Editing an antibody against a YCII-related protein

The target is a YCII-related domain-containing protein from Candidatus Roizmanbacteria.

Target sequence (residues unprefixed): MKYFVITYIHADIVGWKKYLPTHVFYLHKLSENGTLVISGPFISTPHKSAMFILLTDSQEKAIKLIKKDPLMIHGLVSEYTIAEWNPIFGAFELKKNK

Starting antibody Fv (heavy chain H:, light chain L:, each numbered sequentially): VH: EVQLVESGGGLVQPGGSLRLSCAASGFSFKKYIIHWVRQAPGKGLEWVGWILLYWYSQDYADSVKGRFTISADTSKNTAYLQMNSLRAEDTAVYYCARGLQYFDYWGQGTLVTVSS VL: DIQMTQSPSSLSASVGDRVTITCRASQDIYGNVAWYQQKPGKAPKLLIYSFNPKPSGVPSRFSGSGSGTDFTLTISSLQPEDFATYYCQQVESYPFTFGQGTKVEIK

Backbone model:
Amino acid sequence: MKYFVITYIHADIVGWKKYLPTHVFYLHKLSENGTLVISGPFISTPHKSAMFILLTDSQEKAIKLIKKDPLMIHGLVSEYTIAEWNPIFGAFELKKNK
Amino acid sequence: EVQLVESGGGLVQPGGSLRLSCAASGFSFKKYIIHWVRQAPGKGLEWVGWILLYWYSQDYADSVKGRFTISADTSKNTAYLQMNSLRAEDTAVYYCARGLQYFDYWGQGTLVTVSS
Amino acid sequence: DIQMTQSPSSLSASVGDRVTITCRASQDIYGNVAWYQQKPGKAPKLLIYSFNPKPSGVPSRFSGSGSGTDFTLTISSLQPEDFATYYCQQVESYPFTFGQGTKVEIK
Repeated sequence: MKYFVITYIHADIVGWKKYLPTHVFYLHKLSENGTLVISGPFISTPHKSAMFILLTDSQEKAIKLIKKDPLMIHGLVSEYTIAEWNPIFGAFELKKNK
Repeated sequence: EVQLVESGGGLVQPGGSLRLSCAASGFSFKKYIIHWVRQAPGKGLEWVGWILLYWYSQDYADSVKGRFTISADTSKNTAYLQMNSLRAEDTAVYYCARGLQYFDYWGQGTLVTVSS
Repeated sequence: DIQMTQSPSSLSASVGDRVTITCRASQDIYGNVAWYQQKPGKAPKLLIYSFNPKPSGVPSRFSGSGSGTDFTLTISSLQPEDFATYYCQQVESYPFTFGQGTKVEIK
């Protein structure tokens, strides 16, 4: 299992609001099964953006999960990034597969 | 034990203002959408608006846009519906509901009567 | 906005009857429908979301079905506590609109 840090940027705020409740539901589902490790918006940035971390077997699986996000499906993510992350320091505790 | 409790309803004249409160307990307030839904006497359910603190975002039904404002106070785990320029057609029981896509917990409602 | 047209507006039935209530969406909602029960003087209660998942404590006699734009709530054997008003809601995209309701009354 590997950590993937994803960032989203949203340029179309009107469309984004239309599907935001459906997106939040998707995040809750990923959180319930342990796939979503952490998520939150960036604060005081020039545009709507967020970061979240997925715990998956591969980058390909992480990308498949992103493609199922309602915001991605409806073209409401104007840019995204993905990078594998190796947490070394801090109070962050790794969740084990259940 | 998820709970939502509305308060602040009452009698108000047309053109007046009123603020409703929705006190939430038993869940992480930031992670959920709080919806306001109203029901005029003898009528169906009408969605009014929502707030999601996670994104500092809210929106409204066209029928209330510009007149109603939804806000929240995380320190009190409470959402608010500020209603201005009230009209007779705003007379309803106002519910708050915890949602995401669907509304799994509802308060018991508070009655707002707008009468000239 | 997506409109939800619910029918019938009311019906009369006896205990033990099979009851069906339908909703039609003005466009495809990809199965994103919720059903609520409301008793007089009470808040609505979620019965069904999507087609099958039910909240804990919802009796097995309640079921949902449908596809595309057409959705059905079925009560397989009506019980005395089921006399209430039922609402559908589309939950595909904001604003999340309700059907106008179906009142189920004692015959």

Every structure and effect described here comes from computational prediction, not from measurement.

1. Problem: H:Tyr56 in CDR-H2 rests against target loop residue Ile43. What follows from editing H:Tyr56 to Leu? Solution: The mutant ranks about level, so the starting antibody remains the working design. Leucine makes no lasting contact, suggesting that touching Ile43 contributes little.

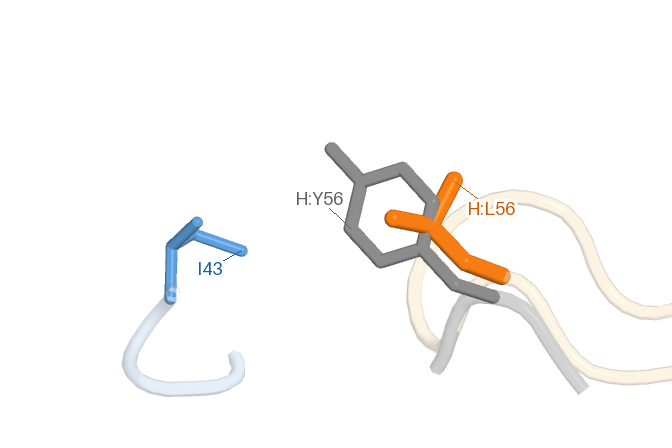
H:Tyr56 to Leu beside Ile43, with the old side chain gray, the new one orange and the target blue. In every panel, a dashed line is a polar contact in that particular model; a bond that most other predictions lack is treated as absent in the text.

2. Problem: H:Trp55 in CDR-H2 contacts Trp16, Leu20, Pro41, Lys48, Ser49 and Ala50, while H:Tyr102 in CDR-H3 meets Phe25. How do H:Trp55 to Phe and H:Tyr102 to Leu fare? Solution: Predicted affinity decreases, and both are dropped. No reliable binding arrangement emerges. Reduced aromatic surface may matter, but neither edit can be singled out.

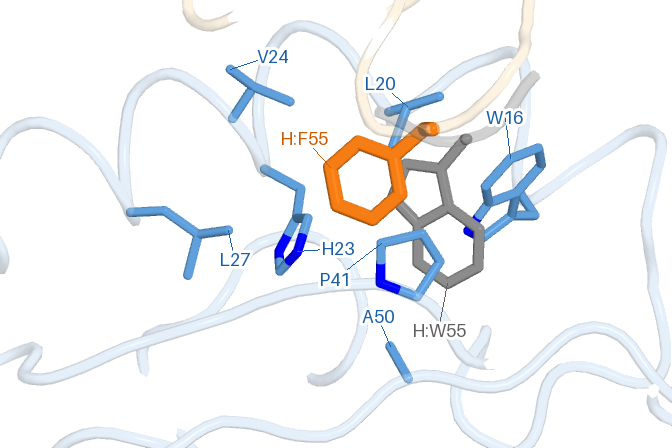
H:Trp55 to Phe near Trp16, Leu20 and Pro41.

3. Problem: H:Ile33 in CDR-H1 touches Pro21 on a target helix. What does H:Ile33 to Phe do? Solution: The mutant ranks higher and becomes the working design. Phenylalanine reaches Leu20 and Val24 as well as Pro21. Broader coverage of this nonpolar patch probably outweighs the losses elsewhere, including the contacts of H:Lys31 and H:Tyr32 with His28.

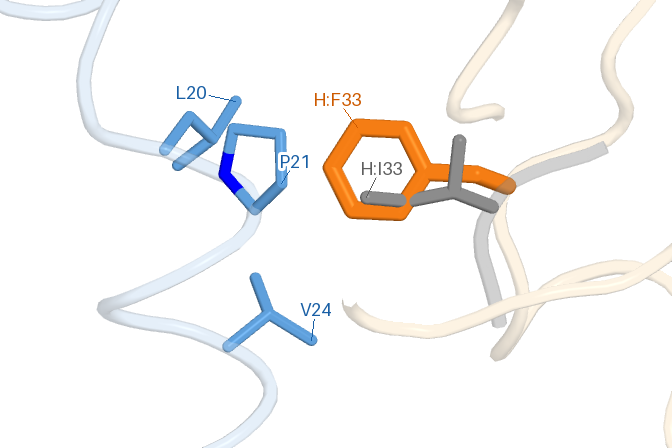
H:Ile33 to Phe with Leu20, Pro21 and Val24.

4. Problem: H:Trp55 now also makes a backbone hydrogen bond to Lys48. L:Glu92 in CDR-L3 touches Tyr19 and hydrogen-bonds to His74. What about H:Trp55 to Tyr with L:Glu92 to Leu? Solution: Predicted affinity decreases sharply, so the working design stands. Tyrosine gains Val24 but releases Lys48 through Ala50. Leucine keeps Tyr19 and bonds to Thr22 through its backbone, but its nonpolar side chain cannot bond to His74. Either loss could contribute.

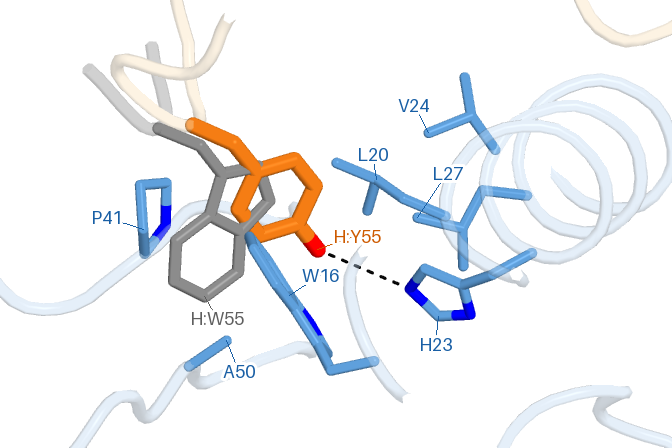
H:Trp55 to Tyr among Trp16, Leu20, Val24 and Pro41.

5. Problem: H:Leu100 in CDR-H3 lies against Val24, Phe25 and His28. Does H:Leu100 to Ile matter? Solution: It ranks lower and is discarded. Isoleucine touches the same residues, so the contacts offer no explanation. Branching nearer the backbone may suit this loop less well.

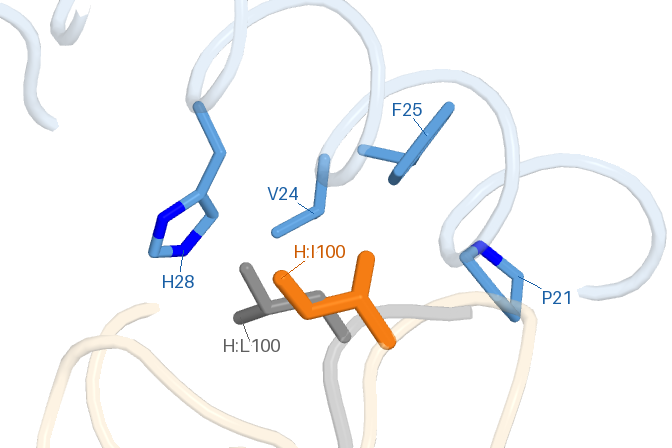
H:Leu100 to Ile beside Val24, Phe25 and His28.

6. Problem: H:Tyr54 in CDR-H2 leans on Pro41 in a target strand. What comes of H:Tyr54 to Asn? Solution: Predicted affinity decreases, and tyrosine stays. The shorter, polar asparagine finds no stable partner, and neighboring H:Trp55 loses Lys48 and Ser49. The ring may help seat this loop.

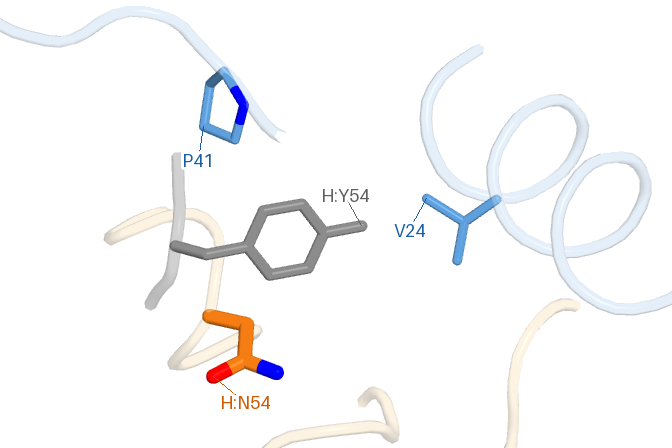
H:Tyr54 to Asn near Val24 and Pro41.

7. Problem: In CDR-H2, H:Trp55 occupies its broad site, H:Tyr56 grazes Ile43 and Lys48, and the H:Gln58 backbone bonds to Lys17. How do H:Trp55 to Tyr, H:Tyr56 to Phe and H:Gln58 to Asp combine? Solution: The mutant ranks lower and is set aside. Aspartate preserves the backbone bond and phenylalanine meets Ile43, but H:Tyr55 touches only Leu20, Val24 and Pro41. Losing Trp16 and Lys48 through Ala50 is one possible cost.

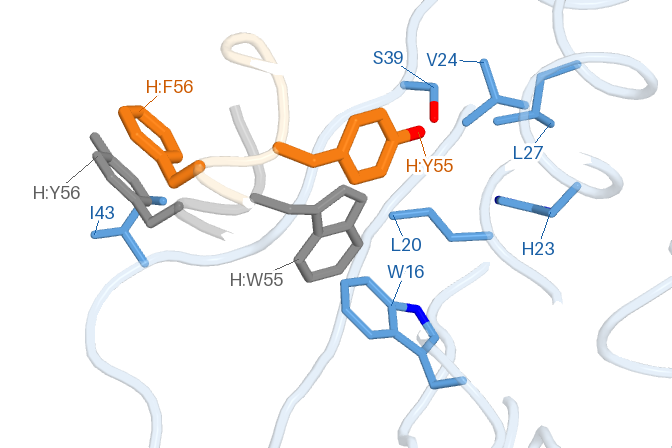
H:Trp55 to Tyr and H:Tyr56 to Phe with Trp16, Leu20, Val24 and Ile43.

8. Problem: L:Val91 in CDR-L3 only brushes Thr22. What happens with L:Val91 to Thr? Solution: A decrease in predicted affinity leaves valine in place. Threonine, similar in shape but polar, remains just as peripheral. Elsewhere H:Leu100 loses Val24 and H:Tyr32 regains His28, giving no clear explanation.

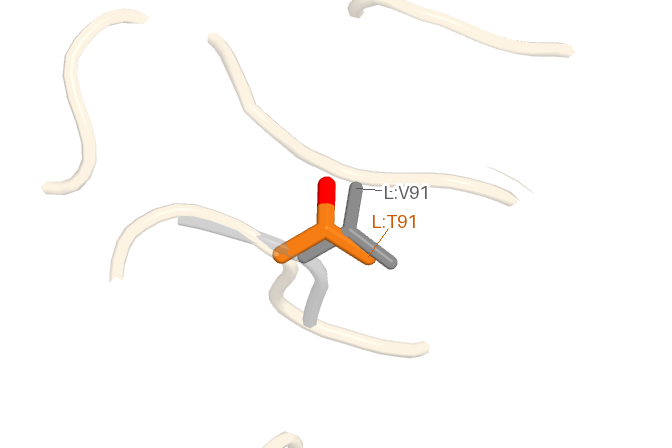
L:Val91 to Thr, with no target residue near enough to show.

9. Problem: H:Gln101 in CDR-H3 contacts Thr22 and Phe25, while H:Trp55 and H:Tyr56 sit as before. Where do H:Trp55 to Phe, H:Tyr56 to Gln and H:Gln101 to Thr lead? Solution: The mutant ranks far lower, and nothing is kept. Phenylalanine holds only Leu20, Val24 and Pro41, glutamine lacks a consistent partner, and threonine trades Thr22 for Pro21. H:Leu52 and H:Tyr54 also lose packing, so a looser CDR-H2 may contribute.

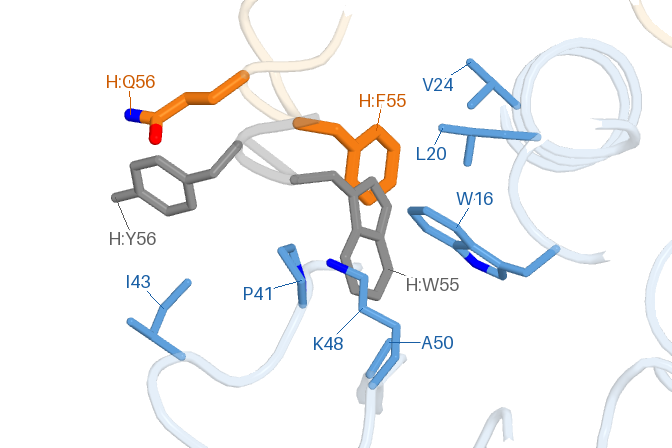
H:Trp55 to Phe and H:Tyr56 to Gln near Trp16, Leu20, Pro41 and Ile43.

10. Problem: H:Phe33 covers Leu20, Pro21 and Val24; H:Leu100 meets Val24, Phe25 and His28; L:Ser93 in CDR-L3 touches Lys18 and Tyr19. What results from H:Phe33 to Leu, H:Leu100 to Arg and L:Ser93 to Arg? Solution: Predicted affinity decreases, and the edits are dropped. H:Arg100 adds a hydrogen bond to His28, but H:Leu33 misses Leu20 and L:Arg93 brings positive charge beside Lys18. Repulsion and reduced packing plausibly outweigh the bond.

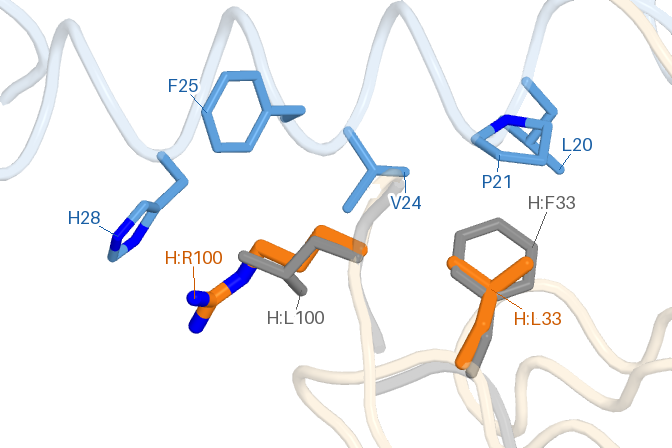
H:Leu100 to Arg and H:Phe33 to Leu with Leu20, Val24, Phe25 and His28.

11. Problem: H:Ser57 in CDR-H2 lightly touches Trp16 and Lys48. How does H:Ser57 to Arg fare? Solution: It ranks far lower, so serine stays. The complex cannot be modelled confidently. A long, positive side chain might crowd Trp16 or repel Lys48.

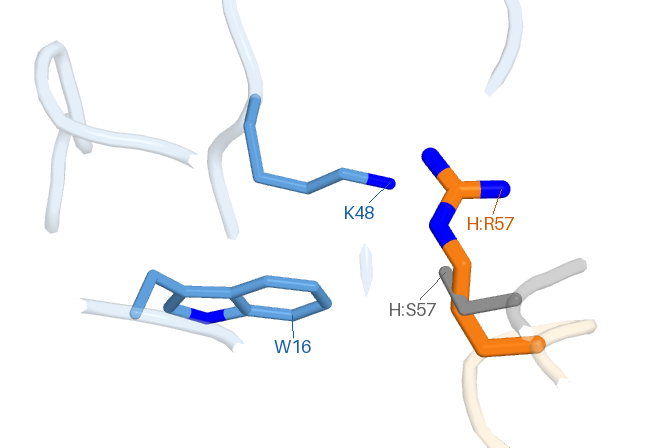
H:Ser57 to Arg near Trp16 and Lys48.

12. Problem: H:Trp55 holds its broad site, H:Tyr102 meets Phe25, and L:Tyr94 in CDR-L3 lies against Lys18, their backbones hydrogen-bonded. What of H:Trp55 to Tyr, H:Tyr102 to His and L:Tyr94 to Thr? Solution: Predicted affinity increases greatly, making this the working design. H:Tyr55 retains Trp16, Leu20 and Pro41, histidine keeps Phe25, and threonine keeps only the backbone bond. H:Trp50 gains Leu20 and Pro21, and H:Ser57 gains Trp16, although H:Leu52 and H:Tyr54 lose packing. Smaller side chains may let neighbors settle closer, but no edit earns the credit alone.

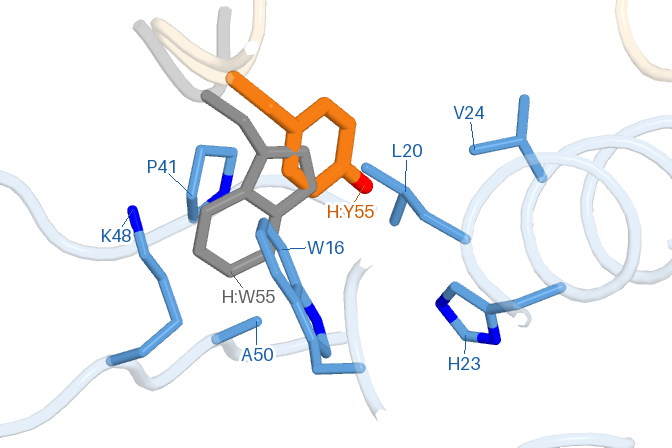
H:Trp55 to Tyr beside Trp16, Leu20, Pro41 and Lys48.

13. Problem: H:Phe33 covers Leu20, Pro21 and Val24, and L:Thr94 bonds to the Lys18 backbone. What follows H:Phe33 to Arg with L:Thr94 to Pro? Solution: The mutant ranks far lower and is discarded. No dependable structure results. Arginine would put charge on a nonpolar patch, and proline lacks a backbone amide hydrogen to donate, so either could be responsible.

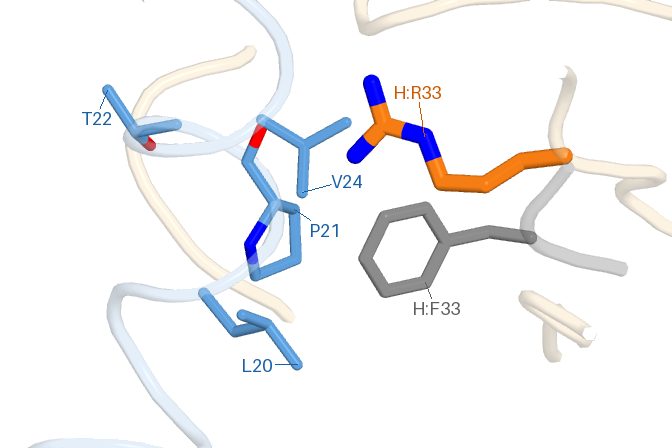
H:Phe33 to Arg near Leu20, Pro21 and Val24.

14. Problem: H:Gln101 contacts Thr22 and Phe25. L:Glu92 touches Tyr19 and bonds to His74 and, through its backbone, Thr22. What do H:Gln101 to Asn and L:Glu92 to Asp do? Solution: Predicted affinity increases, and both join the working design. Asparagine adds Pro21, while aspartate keeps only the Thr22 bond. H:Lys31 and H:Tyr32 recover His28, and H:Leu52 recovers Leu20. Shortening both side chains while preserving their chemistry may allow a closer fit.

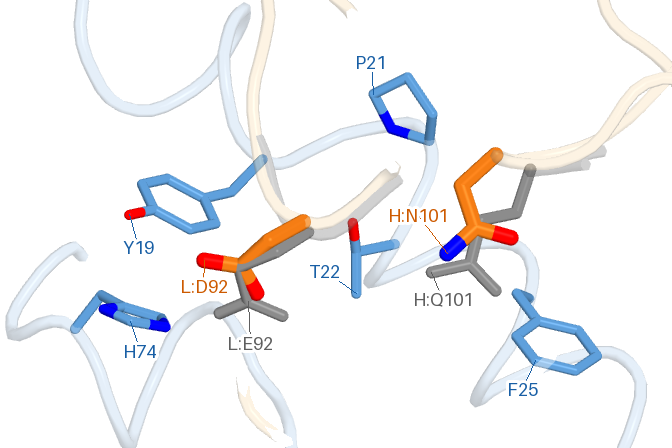
L:Glu92 to Asp and H:Gln101 to Asn with Pro21, Thr22, Phe25 and His74.

15. Problem: H:Leu52 in CDR-H2 meets Leu20; H:Asn101 contacts Pro21, Thr22 and Phe25; L:Phe96 in CDR-L3 touches Pro21. How do H:Leu52 to Pro, H:Asn101 to Ser and L:Phe96 to Trp fare? Solution: Ranking far lower, the mutant is dropped. Proline and tryptophan keep their partners, but serine scarcely reaches the helix and H:Phe33 loses Leu20. Serine may be too short, though proline's rigidity or tryptophan's bulk could also interfere.

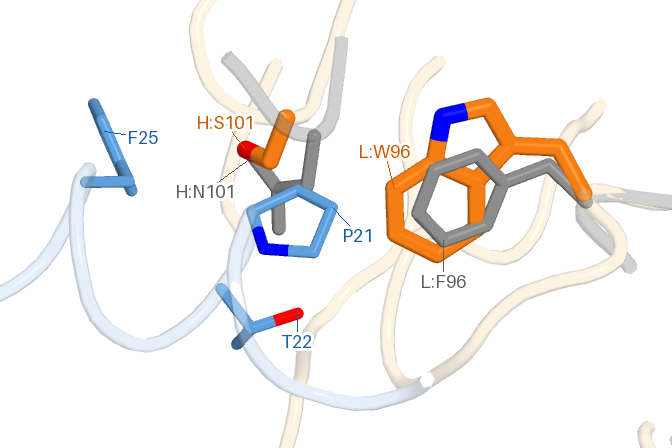
H:Asn101 to Ser and L:Phe96 to Trp beside Pro21, Thr22 and Phe25.

16. Problem: H:Asp59 in CDR-H2 touches Lys17, L:Ser50 in CDR-L2 skims Phe25, and the L:Val91 backbone bonds to Thr22. What about H:Asp59 to Tyr, L:Ser50 to Trp and L:Val91 to Asp? Solution: Predicted affinity decreases steeply, and none is kept. Tyrosine adds Lys18, tryptophan reaches Phe25 and Lys29, and aspartate retains the bond. Removing negative charge beside Lys17, or partly burying it at L:Asp91, may outweigh the added contact.

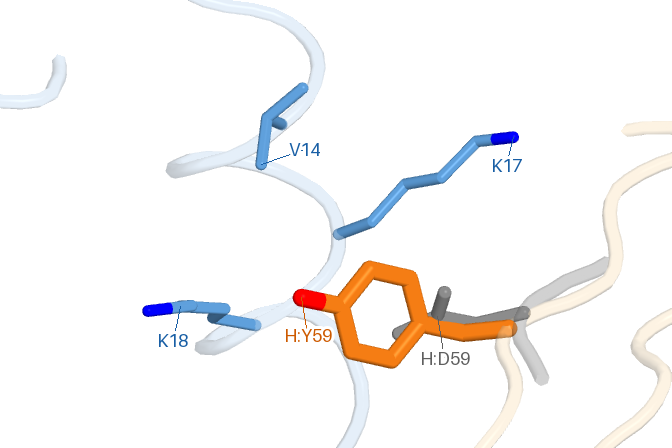
H:Asp59 to Tyr near Val14, Lys17 and Lys18.

The best design is mutant 14, which ranks far higher than the start and carries H:Phe33, H:Tyr55, H:Asn101, H:His102, L:Asp92 and L:Thr94.

Its sequence: VH: EVQLVESGGGLVQPGGSLRLSCAASGFSFKKYFIHWVRQAPGKGLEWVGWILLYYYSQDYADSVKGRFTISADTSKNTAYLQMNSLRAEDTAVYYCARGLNHFDYWGQGTLVTVSS VL: DIQMTQSPSSLSASVGDRVTITCRASQDIYGNVAWYQQKPGKAPKLLIYSFNPKPSGVPSRFSGSGSGTDFTLTISSLQPEDFATYYCQQVDSTPFTFGQGTKVEIK

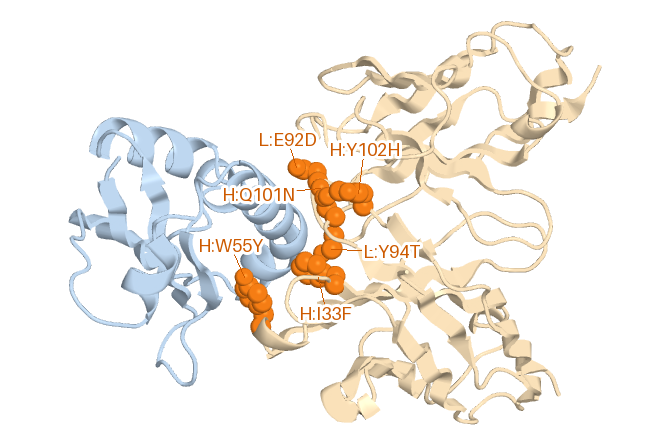
The final complex, with the target pale blue, the antibody pale orange and changed side chains as orange spheres.

The predictions favor covering the target's helical face with nonpolar side chains: H:Phe33 over Leu20, Pro21 and Val24, supported by H:Trp50 and L:Phe96, and H:Leu100 against Phe25 and His28. They favor an aromatic at H:55 that reaches Trp16, Leu20 and Pro41, although tyrosine ranks higher only alongside H:His102 and L:Thr94. Compact polar residues, including the paired H:Asn101 and L:Asp92, suit the surroundings, where backbone hydrogen bonds hold Lys17, Lys18, Thr22 and His28.

Single edits argue against H:Asn54, H:Arg57, H:Ile100 and L:Thr91. Combined edits caution, less directly, against H:Phe55, charge on the nonpolar patch, positive charge near Lys18, removing H:Asp59 and new prolines in contacting loops.